Target, an HTH crp-type domain-containing protein from Lactobacillaceae: MHSALQQIGLFLLYCAHEHIPITREKITYEVDTSYRNINRVLKKLADINVIQINRSIIKITDFQTLQQIVETED

Starting nanobody (VHH), numbered sequentially rather than by an antibody scheme: QWQLVESGGGLVQAGGSLRLSCTASGFTISRYLMGWYRQTAGNEREWVAFITSNGFINYADSVKGRFTISRDNAKNTVYLQMNSLKPEDTAVYYCATIRAALSDDGSWGQGTPVTVSS

This is the structural model for those sequences.
């Protein structure tokens, strides 16, 4: 079972690999966790400069760090 | 039991330097993203810097150019070299794995207090 952080991180990486624009709406549709959890995880990732959030649009600004965050999840 | 213990804080004049240490016990830091956070009274903890398992580094804008994070995997220790200190750097400094810091149920050590007087 994956944590909310791992589920969201994996989805973001998937979108980046497939060149799919990332929106908050798309995350809430595709990731099976609460809207509150999604917003909390996204804020924390933005706070450490791994992603940028502009309204509903999300950009990965540090792909390698995001990958490592997801890969060390047990 | 996993623990991180911060040390090296103290009282220093503005423009001075301090080196903080963070030593892990119960786990090895080598595969973890490690970071420093700081907190002033009445405020949320603020991210300061992180270092990845393969040595990539990032800093908050407010400390960039003045602080240097490093790790010594053999000593199971992370460092924060703080130069050109300003009164606004006054805080309790904490280290954490970035995963724990991003978690709702992450635990924090006691931290190491830093006071920068003008």

All structures, and every verdict on whether an edit strengthened, weakened or maintained binding, were computed rather than measured.

## Candidate 1: Arg99→Leu

Arg99→Leu, in the binder's CDR3, gave a poorer predicted binder than the starting design. Arginine had formed a salt bridge with target Glu73 and a hydrogen bond to the backbone of Thr72, while resting against both loop residues. Leucine can make neither polar interaction, which may explain the loss, but the variant could not be placed reliably on the target. The starting design remained the incumbent, or best design so far.

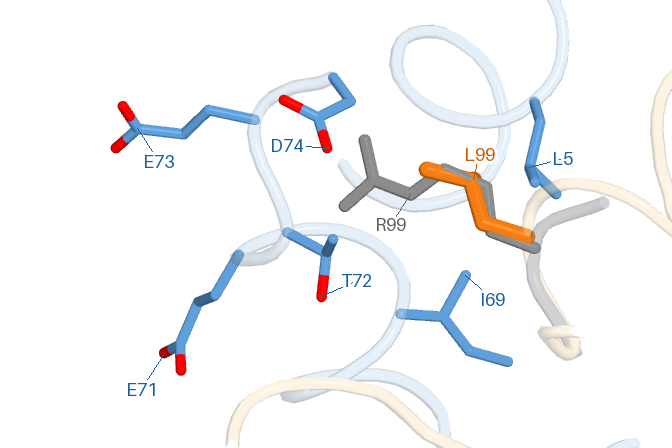
Arg99→Leu, with the old side chain in gray, the new one in orange and target residues, including Ile69, Thr72 and Glu73, in blue. These views use one predicted model apiece and draw its polar contacts as dashes; some don't hold up in repeat predictions, and the text doesn't count them.

## Candidate 2: Thr52→Asn

With Thr52→Asn in CDR2, predicted binding was stronger. Threonine had only grazed Thr65 and Gln68 on a target helix, whereas asparagine hydrogen-bonded to Thr65 and packed against Gln68. Its amide reaches farther than threonine's hydroxyl, which probably suited this polar surface. Binder Leu33 also shifted its packing from Gln68 to Thr65. The edit was carried forward.

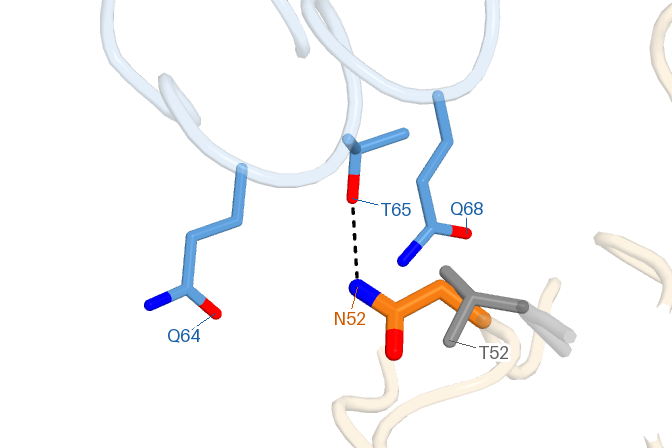
Thr52→Asn beside target Gln64, Thr65 and Gln68.

## Candidate 3: Phe56→Val

The predicted effect of Phe56→Val in CDR2 was neutral. The ring had lain against target Gln64, which the smaller valine scarcely reached, while binder Asn52 gained a hydrogen bond to that glutamine. Either the ring contributed little or the new bond made up for it. The incumbent kept Phe56.

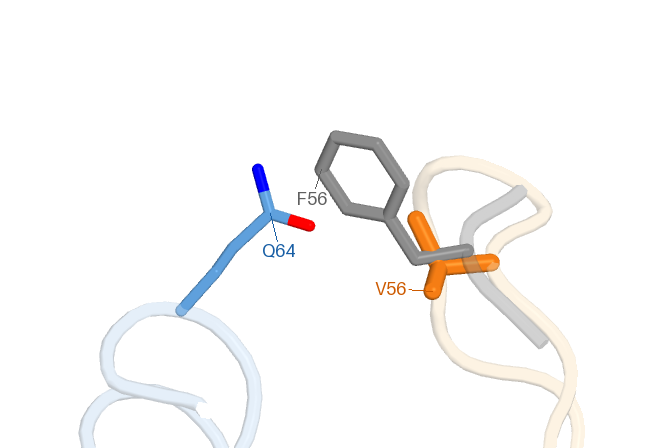
Phe56→Val beside target Gln64.

## Candidate 4: Asn58→Gln

Asn58→Gln, also in CDR2, left predicted binding about the same. Asparagine had brushed target Asn49, and glutamine brushed Asp62 as well without engaging either firmly. Lengthening the amide side chain seemed to offer little at this edge of the interface, and the edit was not kept.

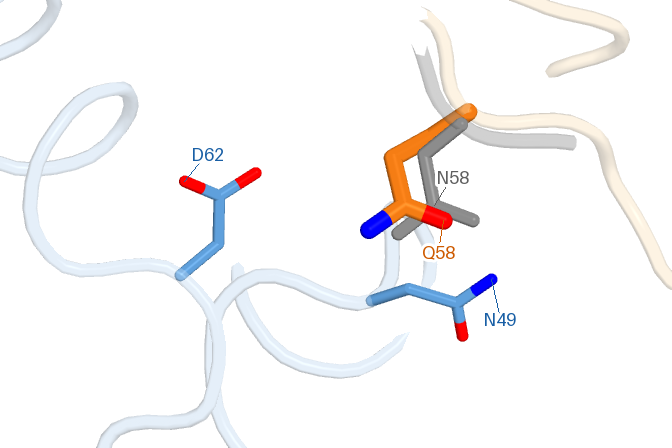
Asn58→Gln with target Asn49 and Asp62.

## Candidate 5: Asn52→Tyr

Asn52→Tyr in CDR2 had a large negative predicted effect. It removed the amide that had bonded to target Thr65 and lain against Gln68, and no dependable bound arrangement emerged. A site that accommodated threonine and preferred asparagine may lack room for an aromatic ring. Asn52 stayed.

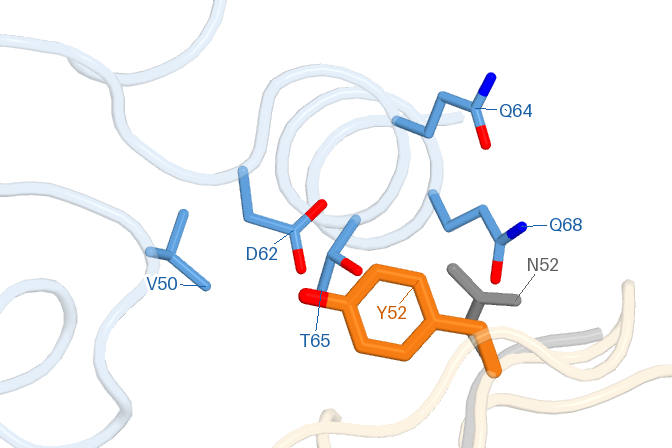
Asn52→Tyr laid onto the earlier design's pose, with target residues including Gln64, Thr65 and Gln68.

## Candidate 6: Arg99→Val

Arg99→Val in CDR3 produced a better predicted binder, which became the incumbent. In the design carrying Asn52, arginine no longer showed its original salt bridge and only skimmed target Ile69 and Glu71. Valine packed against Ile69 and Thr72. Elsewhere, binder Tyr32 met target Thr72, Asn52 hydrogen-bonded to target Gln64, and Asp104 settled against target Arg40.

A compact, branched hydrophobic residue appeared to fit here. Leucine's earlier result suggests that shape mattered as well as hydrophobicity, although it was tested before Asn52 was present.

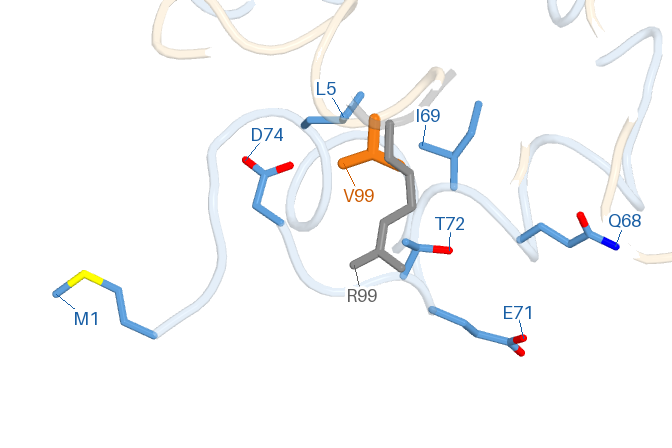
Arg99→Val among target residues including Ile69, Glu71 and Thr72.

## Candidate 7: Phe50→Thr

After Phe50→Thr in CDR2, predicted binding was weaker. Phenylalanine had spanned target Ile48 and Thr65, while threonine made no lasting contact, presumably because it was too short. Binder Leu33 gained packing with Gln68, but Asn52 lost its bond to target Gln64, and Val99 and Asp104 lost their packing with target Ile69 and Arg40, respectively. The ring may therefore have helped seat the wider interface. Phe50 was retained.

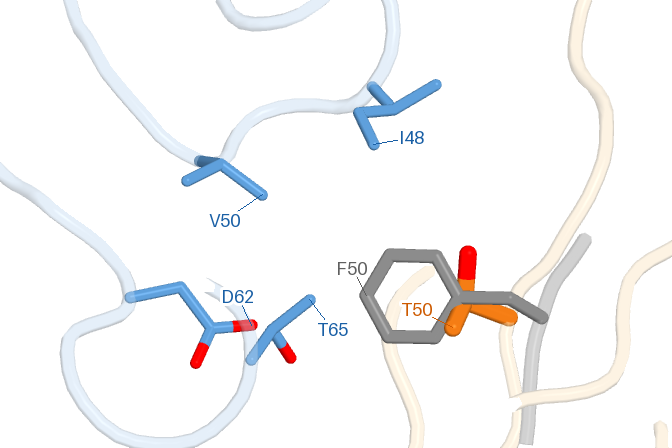
Phe50→Thr with target Ile48, Val50, Asp62 and Thr65.

## Candidate 8: Leu33→Ile

For Leu33→Ile in CDR1, the predicted effect was positive. Leucine had touched target Thr65 and Ile69; isoleucine kept Ile69 and exchanged Thr65 for Gln68. The side chains are equal in size, so branching closer to the backbone probably matched the helix surface better. Ile33 was carried forward.

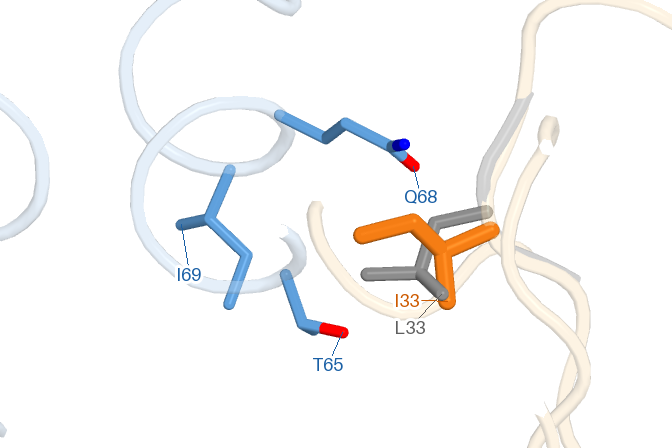
Leu33→Ile beside target Thr65, Gln68 and Ile69.

## Candidate 9: Val99→Gly

Val99→Gly in CDR3 made for a far poorer predicted binder. Packing against target Ile69 and Thr72 gave way to a faint touch on Glu73. Binder Asn52 and Asn54 also lost their hold on target Gln64, although the backbone of Leu102 gained a hydrogen bond to target Lys44. Removing the side chain likely left a gap and may have loosened the loop. The incumbent kept Val99.

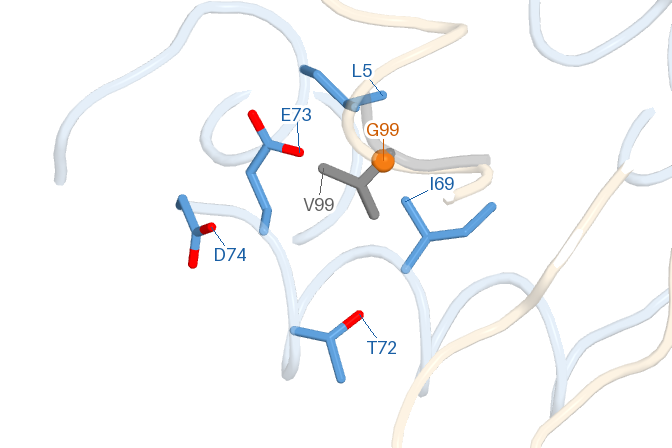
Val99→Gly with target residues including Ile69, Thr72 and Glu73.

## Candidate 10: Ser53→Leu

Ser53→Leu in CDR2 led to stronger predicted binding and joined the incumbent. Serine had hydrogen-bonded to target Gln68 through its backbone and its hydroxyl. Leucine preserved the backbone bond and packed against the glutamine, while neighboring binder Asn54 gained a hydrogen bond to it. The benefit plausibly came from covering more of Gln68 while still supplying it with polar partners.

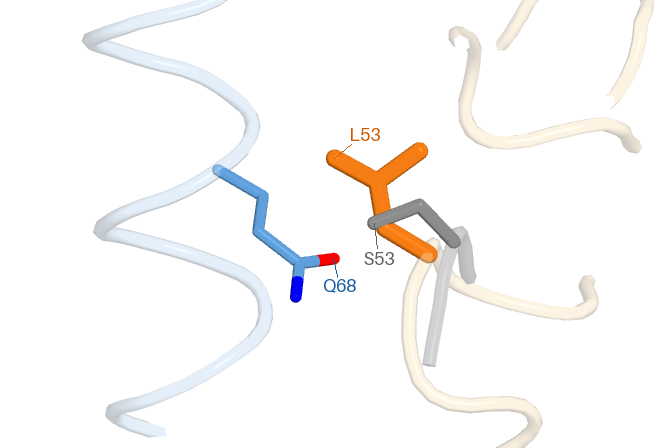
Ser53→Leu beside target Gln68.

## Candidate 11: Tyr32→Lys

Tyr32→Lys in CDR1 made no appreciable difference to predicted binding. Tyrosine's packing against target Thr72 disappeared, and lysine only grazed Glu73, forming no salt bridge despite their opposite charges. A new hydrogen bond from the backbone of binder Ala101 to target Lys44 may have offset the loss. Tyr32 stayed.

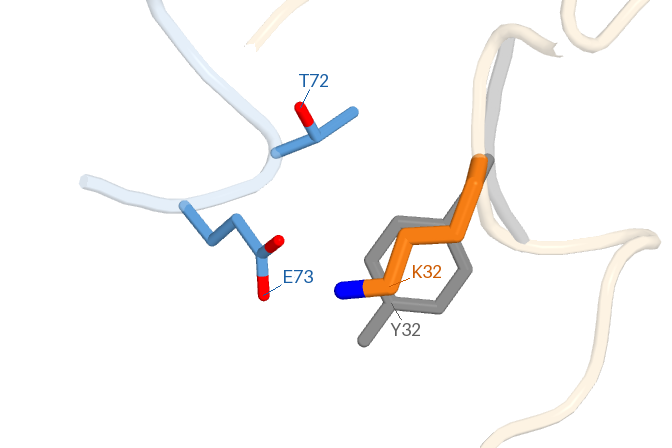
Tyr32→Lys with target Thr72 and Glu73.

## Candidate 12: Ile29→Val

With Ile29→Val in CDR1, predicted binding was essentially unchanged. Neither residue made a persistent contact with the target, so this small trim apparently went unfelt at the interface. The incumbent stood.

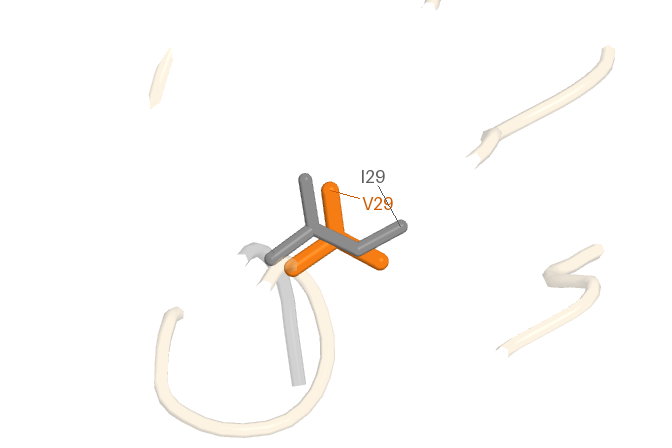
Ile29→Val, with no target residue close enough to be drawn.

## Candidate 13: Asn54→Asp

Asn54→Asp in CDR2 yielded a comparable predicted binder and was not adopted. Aspartate reproduced asparagine's hydrogen bonds to target Gln64 and Gln68 and its packing against Gln64, although binder Asn52 lost its bond to Gln64. Glutamine amides can donate hydrogen bonds to either side chain, which may be why the charge was tolerated.

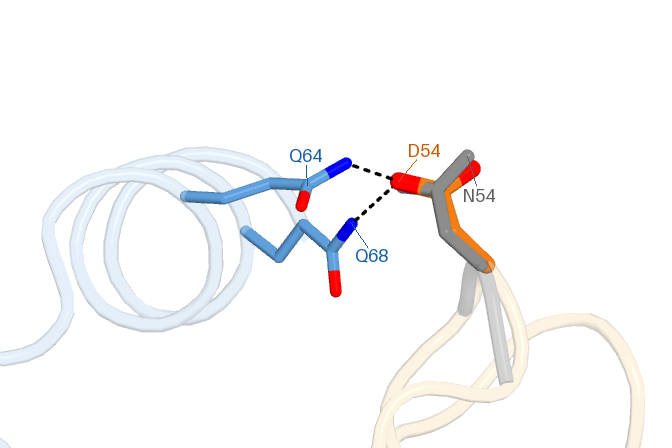
Asn54→Asp beside target Gln64 and Gln68.

## Candidate 14: Asn54→Arg

At the same CDR2 position, Asn54→Arg had a negative predicted effect. Arginine still lay against target Gln64, but the hydrogen bonds to Gln64 and Gln68 were gone. Its long side chain donates hydrogen bonds without accepting them, probably a poor match for these glutamines. New packing between binder Val99 and target Asp74 did not compensate, and Asn54 remained.

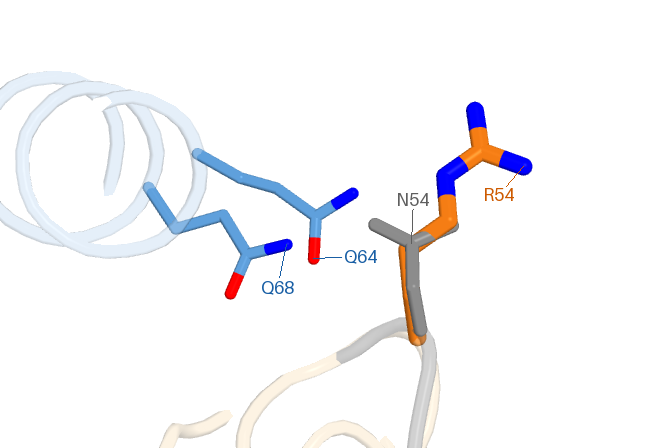
Asn54→Arg beside target Gln64 and Gln68.

## Candidate 15: Ile98→Val

The predicted effect of Ile98→Val in CDR3 was negligible. Isoleucine had packed against target Ile69, while valine made only glancing contact with Ile48 and Ile69. That packing may have been dispensable because other binder residues also covered Ile69. The incumbent kept Ile98.

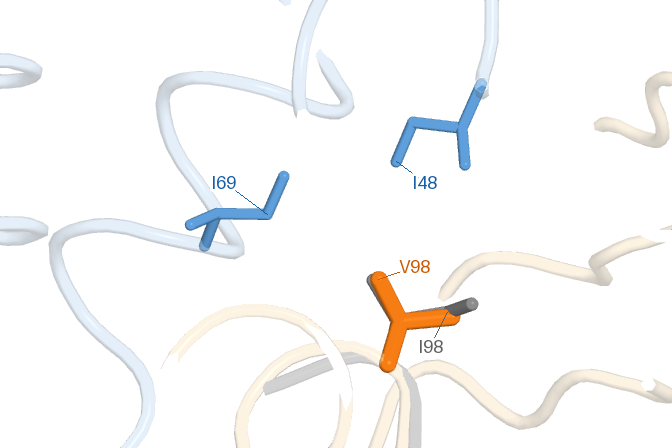
Ile98→Val with target Ile48 and Ile69.

## Candidate 16: Asn54→Ser

Asn54→Ser in CDR2 held predicted binding roughly level and was not carried forward. Serine gave up the packing against target Gln64 but still hydrogen-bonded to Gln64 and Gln68. Taken with aspartate and arginine, this suggested that the hydrogen bonds mattered more here than the packing.

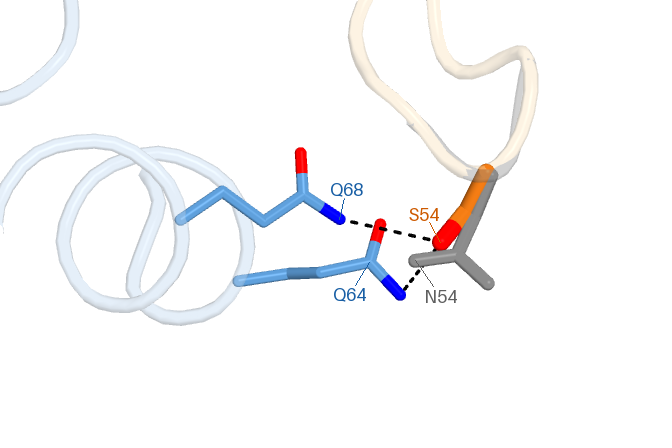
Asn54→Ser beside target Gln64 and Gln68.

## Candidate 17: Leu102→Ala

Leu102→Ala in CDR3 resulted in weaker predicted binding. Leucine had nestled among target Leu5, Lys44, Ile48 and Ile69, a largely hydrophobic patch formed by helices. Alanine retained only Lys44 and added a hydrogen bond from its backbone to target Arg40, while binder Val99 picked up Leu5. These gains apparently could not replace the buried leucine, which stayed.

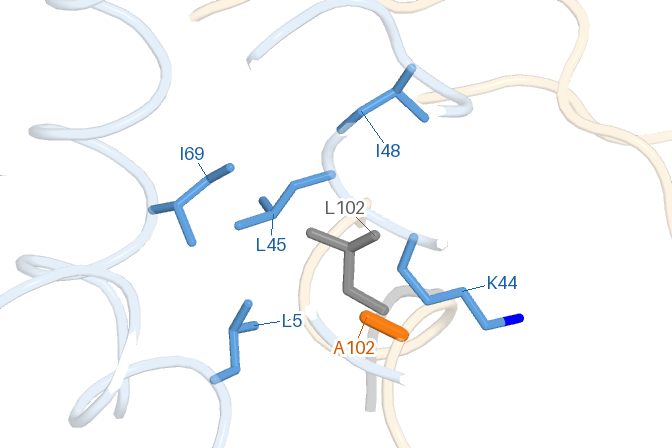
Leu102→Ala among target Leu5, Lys44, Leu45, Ile48 and Ile69.

## The final design and what the predictions favor

The best design was candidate 10, which carried Leu33→Ile, Thr52→Asn, Ser53→Leu and Arg99→Val. It was a far better predicted binder than the start, and its interface was modelled with confidence.

Final sequence: QWQLVESGGGLVQAGGSLRLSCTASGFTISRYIMGWYRQTAGNEREWVAFINLNGFINYADSVKGRFTISRDNAKNTVYLQMNSLKPEDTAVYYCATIVAALSDDGSWGQGTPVTVSS

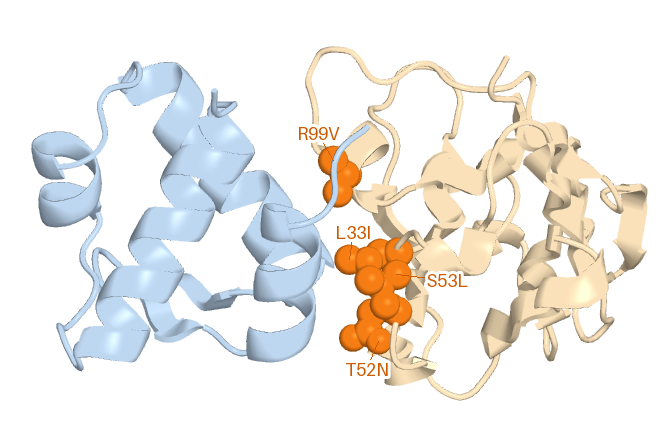
The whole final complex, with the target in pale blue, the binder in pale orange and side chains that differ from the start as orange spheres.

The predictions favor a closely fitted hydrophobic center over target Ile48 and Ile69. In the binder, that means a large side chain such as phenylalanine at 50, leucine at 102, and residues branched near the backbone at 33 (isoleucine) and 99 (valine). Framework Trp47 also covered Ile48, and binder Asp104 formed a salt bridge with target Arg40, but neither was varied.

Along target Gln64, Thr65 and Gln68, the predictions favor short hydrogen-bonding side chains in CDR2: asparagine at 52 and asparagine, aspartate or serine at 54, with leucine at 53 lying against Gln68. Binder positions 29, 32, 56, 58 and 98 each tolerated the one alternative tried. For predicted binding, the edits to avoid are those that strip bulk from 50 or 102, put glycine or possibly leucine at 99, or replace the compact polar residues with large ones, such as tyrosine at 52 or arginine at 54.